The surface covered by the binder combined an exposed β-strand edge, a neighbouring loop and the largely hydrophobic face of a helix. It belonged to an RNase H type-1 domain-containing protein from Gossypium, and the binder was a 70-residue minibinder with three helices and a short strand. All structures and changes in binding described here were computed predictions, and none was measured in the laboratory.

Target sequence: MTHGEPLAGERTYLNTDGAVQMDSRAAVVGGVLRDKNGEWILGYNKYLGNCSILDAELWGILDGLKLIQRRGDAKVVIQSDSFEAVKAIHGSALKTSHSALIRRILRILSQENNWLLHYILREQNQSVDLIAKLTFGEMKIFN

Starting binder sequence: NILKIIFEILSGKASKKEFKKYKPVLVKLLKKASGKNKKSGIFEAKEVIKAVKENKPEIKKALKEIEKEQ

In silico complex, binder last:
């Protein structure tokens, strides 16, 4: 009754996110790697400085791809809550893309036959959003 | 069992209401687990577990404060 069964084999799931804080315009990225059962393997984050929200989303994907490539994960579903980023990577504009980030992402994806990039809803990405925003210093609830 | 709750939320298994309820504790805990480098970090489940164990009284205090607002 819920959607599909787990993918066949020992597949992992990489969820990524990028965010820009309106006040400071600071950009951050985050990601979470989970095993086939959805259990946490690791998380990462990184402060980017100032960049567009699209570039932050693309950096989040690229940093995650490099991490899982170094880990040697063979079957990975990469999930982003940015429709624009996923469309830009998948679409026809990607064949002539002027974005170095998109070209680097595509190069890695072409080297990895069992890596798939999918769009997901933002409400399915809440923990990754939290991880990314840690670099903004959002500690005021517990100051 | 605070570890079970923490990892259920981080693994995306918690409801939206549960995530919001525990978010302040998660923020504190994850900052402890990521260490001193605020600009970047990689943290594994073992670092989260270590942070919980090392900060247990502080975490219990924060949970108590969350429950007082019921």
């Amino acid at each position: 009754m819920t959607h599909g069964e787990p993918l066949a084999g020992e597949r992992t799931y990489l969820n990524t996110d990028g965010a820009v804080q309106m006040d400071s315009r600071a950009a951050v990225v985050g990601g979470v790697l989970r095993d086939k059962n959805g259990e946490w393997i690791l998380g990462y984050n990184k402060y980017l400085g100032n960049c567009s929200i699209l570039d932050a989303e693309l950096w989040g994907i690229l940093d995650g791809l490099k991490l899982i490539q170094r880990r040697g994960d063979a079957k990975v579903v990469i999930q982003s809550d940015s429709f624009e980023a996923v469309k830009a990577i998948h679409g026809s504009a990607l064949k002539t893309s002027h974005s170095a980030l998109i070209r680097r992402i595509l190069r890695i994806l072409s080297q990895e036959n069992n890596w798939l990039l999918h769009y997901i809803l933002r409400e399915q990405n809440q923990s990754v959003d939290l991880i990314a925003k840690l670099t903004f210093g959002e500690m005021k609830i517990f100051n | 069992n605070i570890l079970k709750i923490i990892f259920e939320i981080l693994s995306g298994k918690a409801s939206k209401k549960e995530f919001k309820k525990y978010k302040p504790v998660l923020v504190k805990l994850l900052k402890k687990a990521s260490g001193k480098n605020k600009k970047s970090g990689i943290f594994e489940a073992k670092e989260v577990i270590k942070a919980v164990k090392e900060n247990k009284p502080e975490i219990k205090k924060a949970l108590k404060e969350i429950e007082k607002e019921q």

In the starting model, the binder's first helix lay against target W40, its second helix ran along target L130 and L134, and its strand and the preceding loop paired with target G43, N45 and Y47. Each step mutated the best binder found so far, termed the parent, and was compared with it.

## Step 1: S11W and A62V

The binder bearing S11W and A62V was predicted to engage the target less tightly than the parent, and both mutations were discarded. Binder S11, in the first helix, had formed hydrogen bonds with target R34 and the backbone of G38 and W40, whereas A62, in the third helix, had no persistent contact. The variant could not be placed reliably. Tryptophan may have crowded the polar site, but this step did not separate the two mutations.

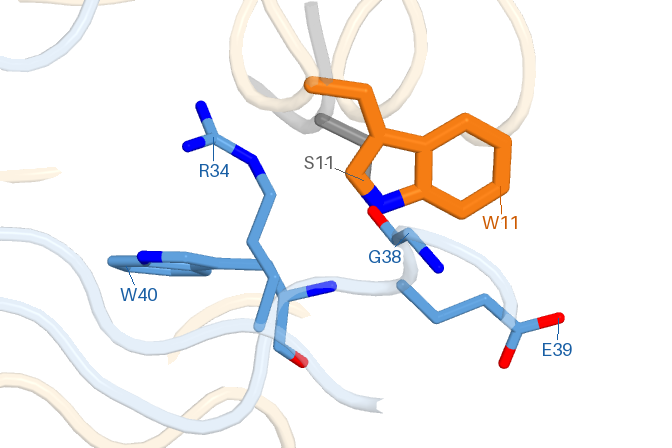
S11W is shown near target R34, G38, E39 and W40, with the old side chain in gray, the new one in orange and target residues in blue. Throughout, dashed lines are the polar contacts of just the one model drawn; the text goes by what most predictions agree on, which may be fewer bonds.

## Step 2: L26I

The computed verdict on L26I was essentially no change, so the parent was retained. Both isomers rested against target L130 from the second helix, suggesting that either aliphatic shape served. Elsewhere, binder V48 reached target W40, while binder L30 lost contact with L130.

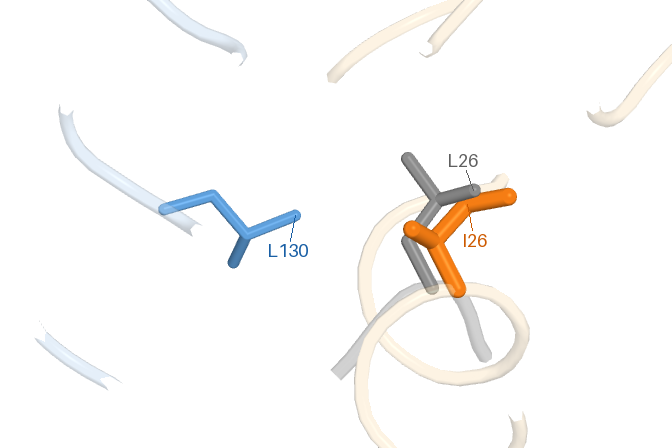
L26I is shown beside target L130.

## Step 3: I9H and K61E

With I9H and K61E, the binder was expected to bind more tightly, and it became the parent. Position 9, in the first helix, only grazed target S127 before and after, and position 61, in the third, made no lasting contact. Binder F43 lost its contact with target I131. These contacts did not explain the gain, and neither mutation could be credited alone.

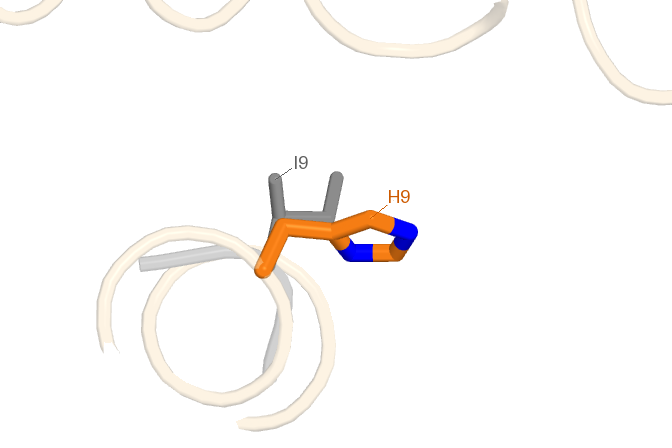
I9H is shown, with no target residue near enough to be drawn.

## Step 4: L10A and K31E

In comparison to the parent, the binder carrying L10A and K31E showed a large loss of predicted affinity and was rejected. Binder L10 had lain against target W40, with its backbone hydrogen-bonded to S127, and binder K31 had leaned on target L134. No dependable binding mode remained. Alanine removed most of a hydrophobic side chain and glutamate reversed a charge, and either could have been responsible.

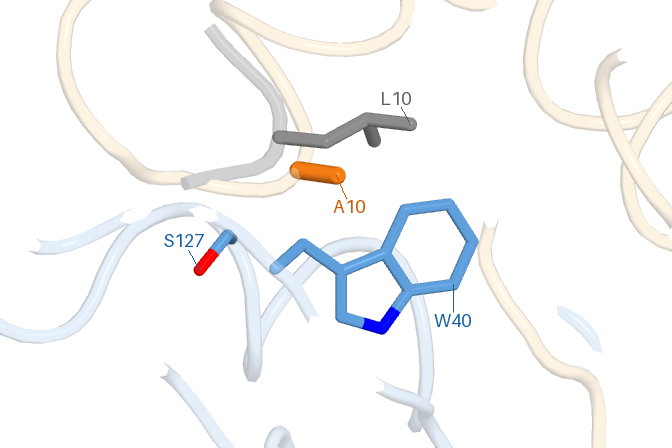
L10A is shown with target W40 and S127.

## Step 5: S34Q

The next mutation modelled, S34Q, appeared to enhance binding and was carried forward. The serine, in the second helix, had made no consistent contact, but glutamine formed a hydrogen bond with target N45. Its longer side chain probably bridged a gap that serine could not, tying this helix to the target's strand. Binder F43 also regained target I131.

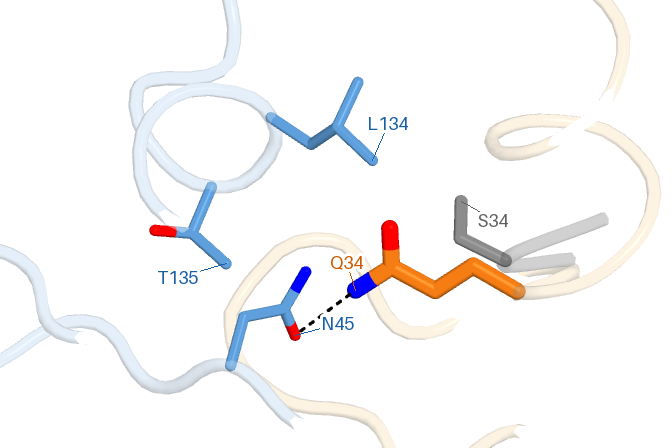
S34Q is shown with target N45, L134 and T135.

## Step 6: A62V

The binder bearing A62V alone was predicted to engage the target about as tightly as the parent, which was kept. Neither residue maintained a target contact, although binder K13 acquired contacts with target G38 and the backbone of N37. This tolerance pointed to S11W as the likelier cause of the loss in step 1, albeit on a different parent.

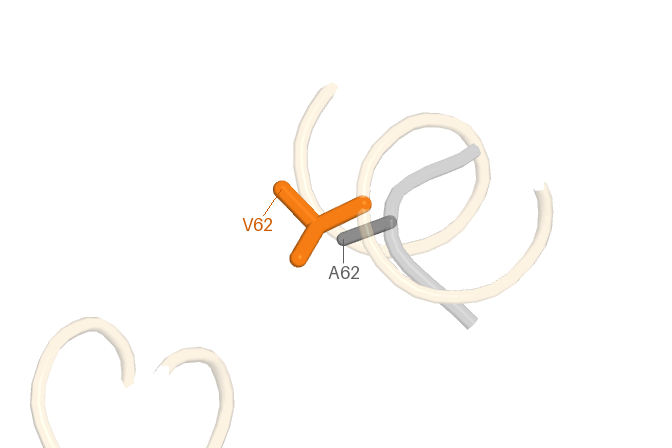
A62V is shown, with no target residue within drawing range.

## Step 7: A51L

The computed verdict on A51L was a gain, and the mutation was adopted. Position 51, in the third helix, had no stable contact with the target as either residue. Binder K13 settled against target G38, and binder K31 left target L134. Leucine may have improved the packing of the binder's own helices, but the contacts offered no direct explanation.

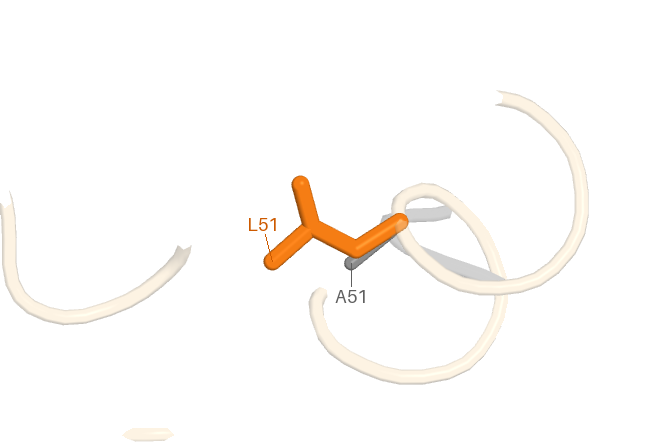
A51L is shown, with no target residue close enough to appear.

## Step 8: F19I

With F19I, the binder was expected to bind much less tightly, and phenylalanine was retained. From the second helix, F19 had covered target Q126, S127 and L130, whereas isoleucine merely brushed Q126. Binder V27 also lost target L130, and a new contact between binder F43 and target Y44 did not compensate. The broad ring seemed to span a stretch of helix that a shorter, branched side chain could not.

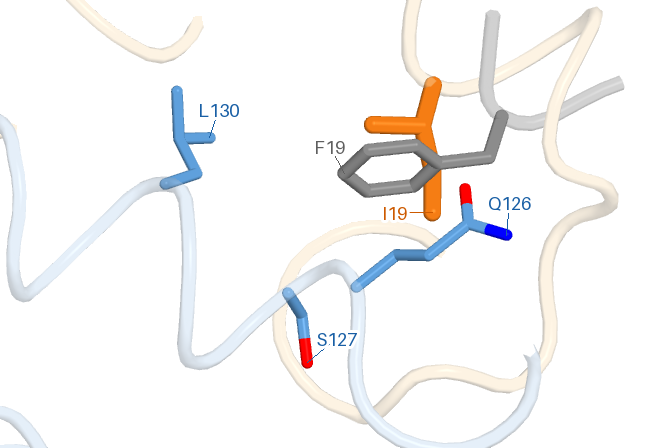
F19I is shown against target Q126, S127 and L130.

## Step 9: K16Q

Relative to the parent, the binder carrying K16Q showed no appreciable change in predicted affinity and was not pursued. Early in the second helix, lysine had only skimmed target E123 and Q126, and glutamine sat more closely against both. Neither the closer fit nor the positive charge appeared to matter much here.

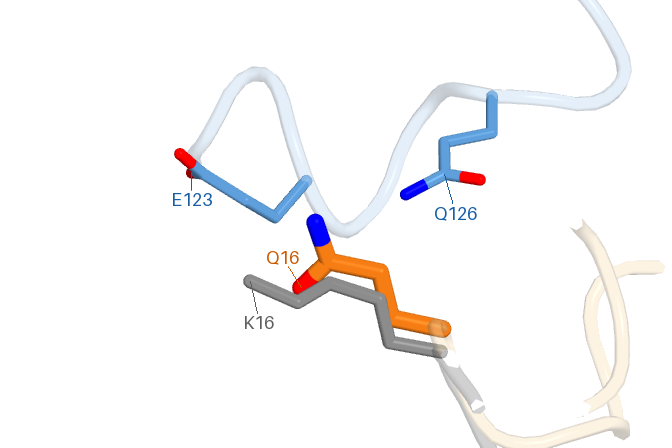
K16Q is shown next to target E123 and Q126.

## Step 10: L30M

When L30M was modelled, it appeared to enhance binding, and the variant replaced the parent. In the second helix, leucine had by then contacted only target L134, while methionine reached L130, I131 and L134. Its longer, flexible side chain probably followed this hydrophobic face more closely. Binder F43 also gained target Y44, and binder K23 drew back from L130.

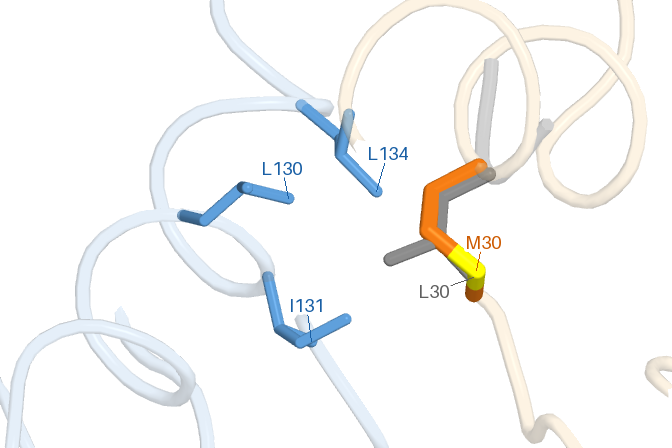
L30M is shown among target L130, I131 and L134.

## Step 11: P24N

The binder bearing P24N was predicted to engage the target far less tightly than the parent and was discarded. The proline, in the second helix, had rested on target I141, but asparagine held no contact and the binder shifted position. Binder N1, L3 and K4 met the target around E39 and W40, while binder L10 lost W40 and S127, and binder K13 lost G38. Proline may have supplied both a nonpolar contact and a backbone geometry that kept the binder aligned.

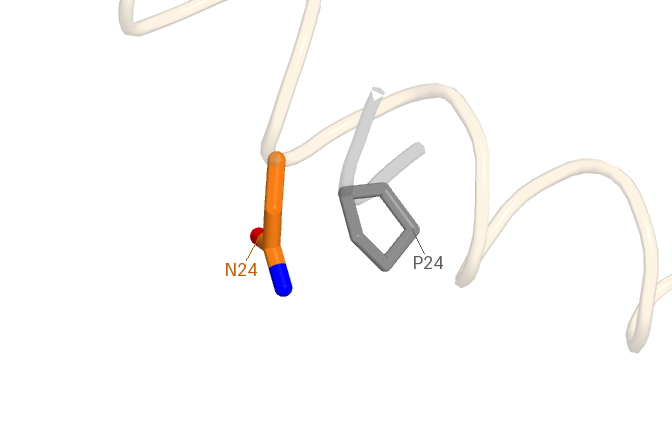
P24N is shown with the old binder superimposed on the new pose and no target residue near enough to be drawn.

## Step 12: S11L

The computed verdict on S11L was a large loss, leaving the parent in place. Binder S11 now made only glancing contact with target R34, G38, E39, W40 and S127, yet with leucine the model found no convincing arrangement of the complex. As suspected for tryptophan, a larger side chain probably did not fit this confined space.

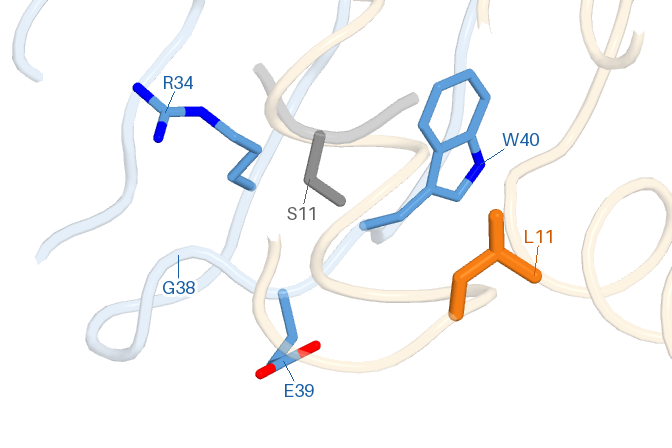
S11L is shown near target R34, G38, E39 and W40, with the variant overlaid on the earlier design's pose.

## Step 13: Q34G

With Q34G, the binder was expected to bind much less tightly, so glutamine stayed. Glycine removed the side chain that hydrogen-bonded to target N45, and the binder's placement became uncertain. Because earlier parents had docked with serine and no such bond, glycine's flexibility may also have destabilised the second helix.

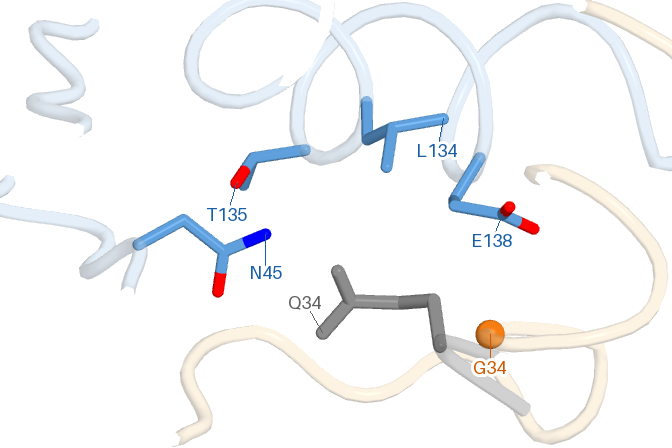
Q34G is shown with target N45, L134, T135 and E138.

## Step 14: S11K

Compared with the parent, the binder carrying S11K suffered a large loss of predicted affinity and was set aside. The serine's light contacts around target R34 and W40 again gave way to an unreliable model of the complex. Lysine may have been repelled by R34, but size was the simpler inference, since aromatic, aliphatic and charged replacements all exceeded serine in bulk.

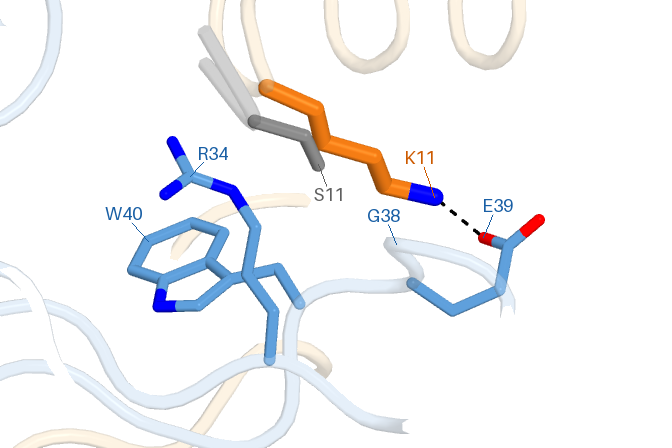
S11K is shown near target R34, G38, E39 and W40.

## Step 15: K39N

In the model, K39N appeared to leave binding unaffected, and it was not adopted. In the loop preceding the binder's strand, both residues lay against target Y47 and formed a backbone-to-backbone hydrogen bond with it. Such a bond requires no particular side chain, which probably accounted for the tolerance.

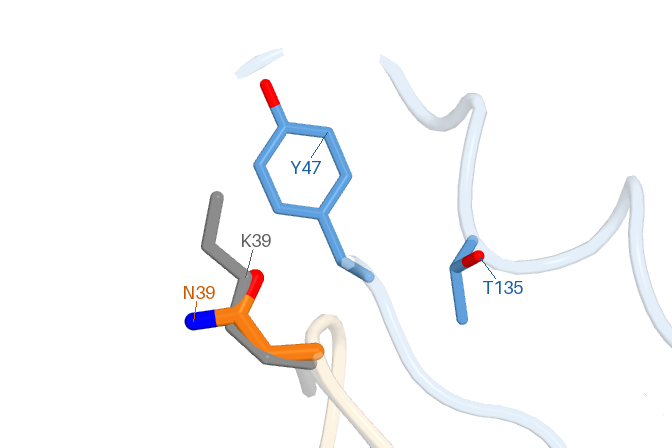
K39N is shown beside target Y47 and T135.

## Step 16: K23L

The binder bearing K23L was predicted to engage the target far less tightly than the parent and was rejected. The lysine, in the second helix, had been only marginally in contact with target L130, and the leucine variant yielded no trustworthy binding mode. So slight a contact did not explain the loss, but a hydrophobic neighbour evidently did not guarantee that leucine would suit.

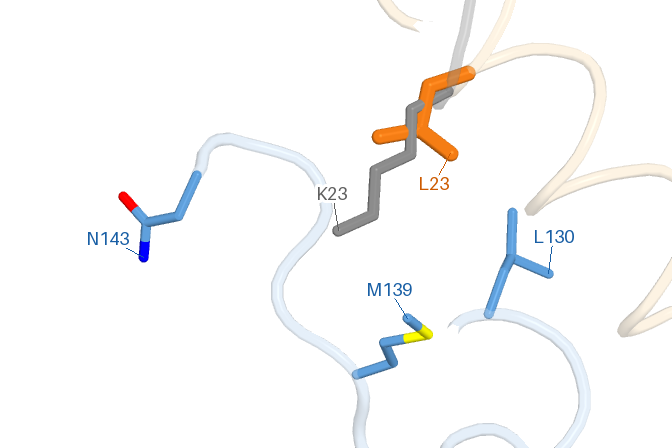
K23L is shown near target L130, M139 and N143, with the variant overlaid on the earlier design's pose.

## Step 17: F7Y

The computed verdict on F7Y was a large loss, and the parent was unchanged. Binder F7, in the first helix, had lain against target W40. Tyrosine kept that contact, reached target E39 and hydrogen-bonded to the backbone of W40, so the contacts alone did not explain the result. Accommodating the hydroxyl may have cost more in fit or desolvation than the bond returned.

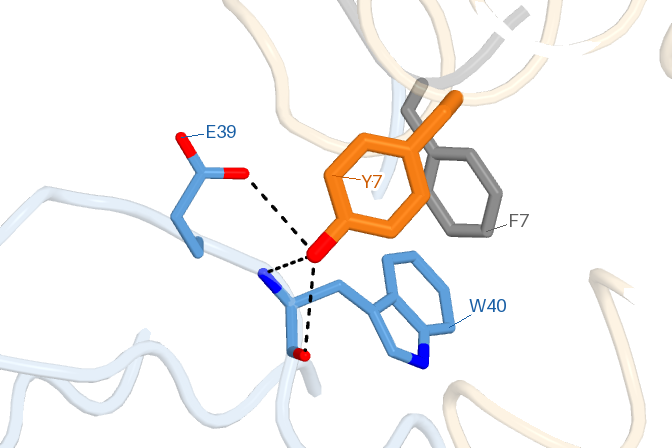
F7Y is shown with target E39 and W40.

## Step 18: F7M

With F7M, the binder was expected to bind much less tightly, and this mutation too was dropped. Methionine still touched target W40, but binder L10, K13 and K16 lost their contacts with target S127, G38 and Q126, respectively. New contacts from binder K23, V27 and K31 to target L130 or L134 did not compensate. Together with tyrosine, this suggested that the site favoured a rigid ring without a polar substituent.

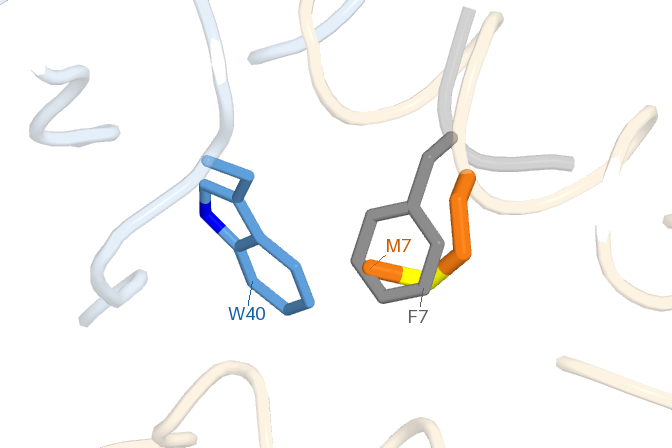
F7M is shown against target W40.

## Step 19: K16R and K39R

In comparison to the parent, the binder carrying K16R and K39R showed essentially no change in predicted affinity, and neither mutation was kept. Position 16 still met target Q126, and position 39 preserved its packing and backbone hydrogen bond with target Y47. Both exchanges conserved charge, at positions that had already tolerated neutral polar residues.

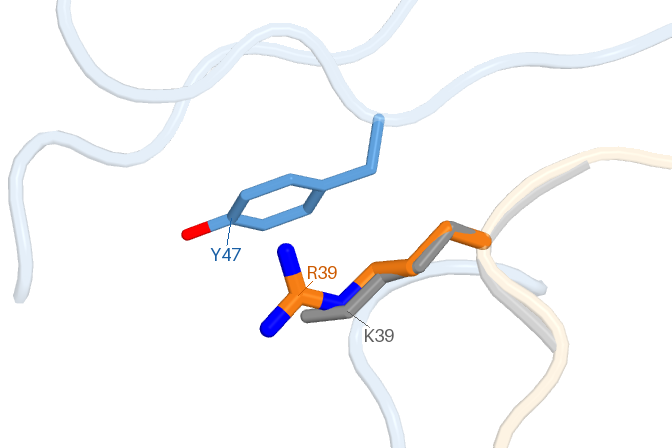
K39R is shown beside target Y47.

## The final design

The best design was the parent established in step 10, carrying I9H, L30M, S34Q, A51L and K61E. It was predicted to bind far better than the starting binder, and its interface was modelled with confidence.

Final binder sequence: NILKIIFEHLSGKASKKEFKKYKPVLVKLMKKAQGKNKKSGIFEAKEVIKLVKENKPEIKEALKEIEKEQ

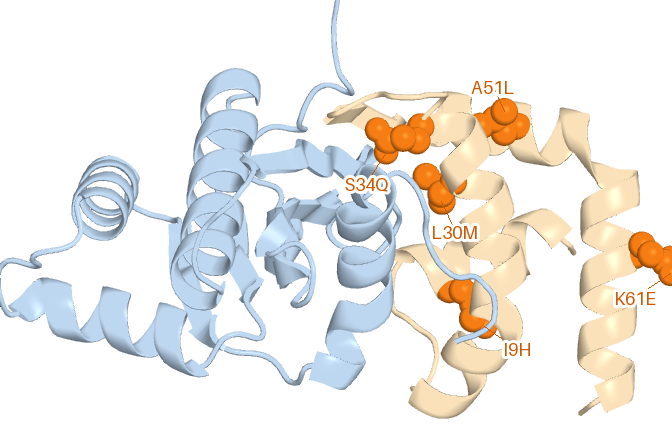
The final complex is shown with the target in pale blue, the binder in pale orange and the side chains that differ from the start as orange spheres.

Around target W40, the predictions favoured phenylalanine at binder position 7 and a small serine at 11, with L10 alongside and K13 forming a salt bridge to target E39. Along the target helix, they favoured an aromatic ring at binder position 19, an aliphatic residue at 26 and a flexible methionine at 30 reaching across target L130, I131 and L134. Binder P24 against target I141 was also preferred. The target's strand edge was met by backbone hydrogen bonds from binder positions 39, 41, 43 and 45, reinforced by binder F43 packing and by a glutamine at 34 long enough to reach target N45.

Binder positions 16 and 39 tolerated the polar replacements tried. The predictions argued against enlarging binder S11, exchanging F7 for tyrosine or methionine, shortening F19, and introducing leucine at 23, asparagine at 24, glycine at 34 or the L10A and K31E pair. Overall, they favoured closely fitted nonpolar side chains on either side of a paired strand, and additional contacts did not by themselves imply tighter predicted binding.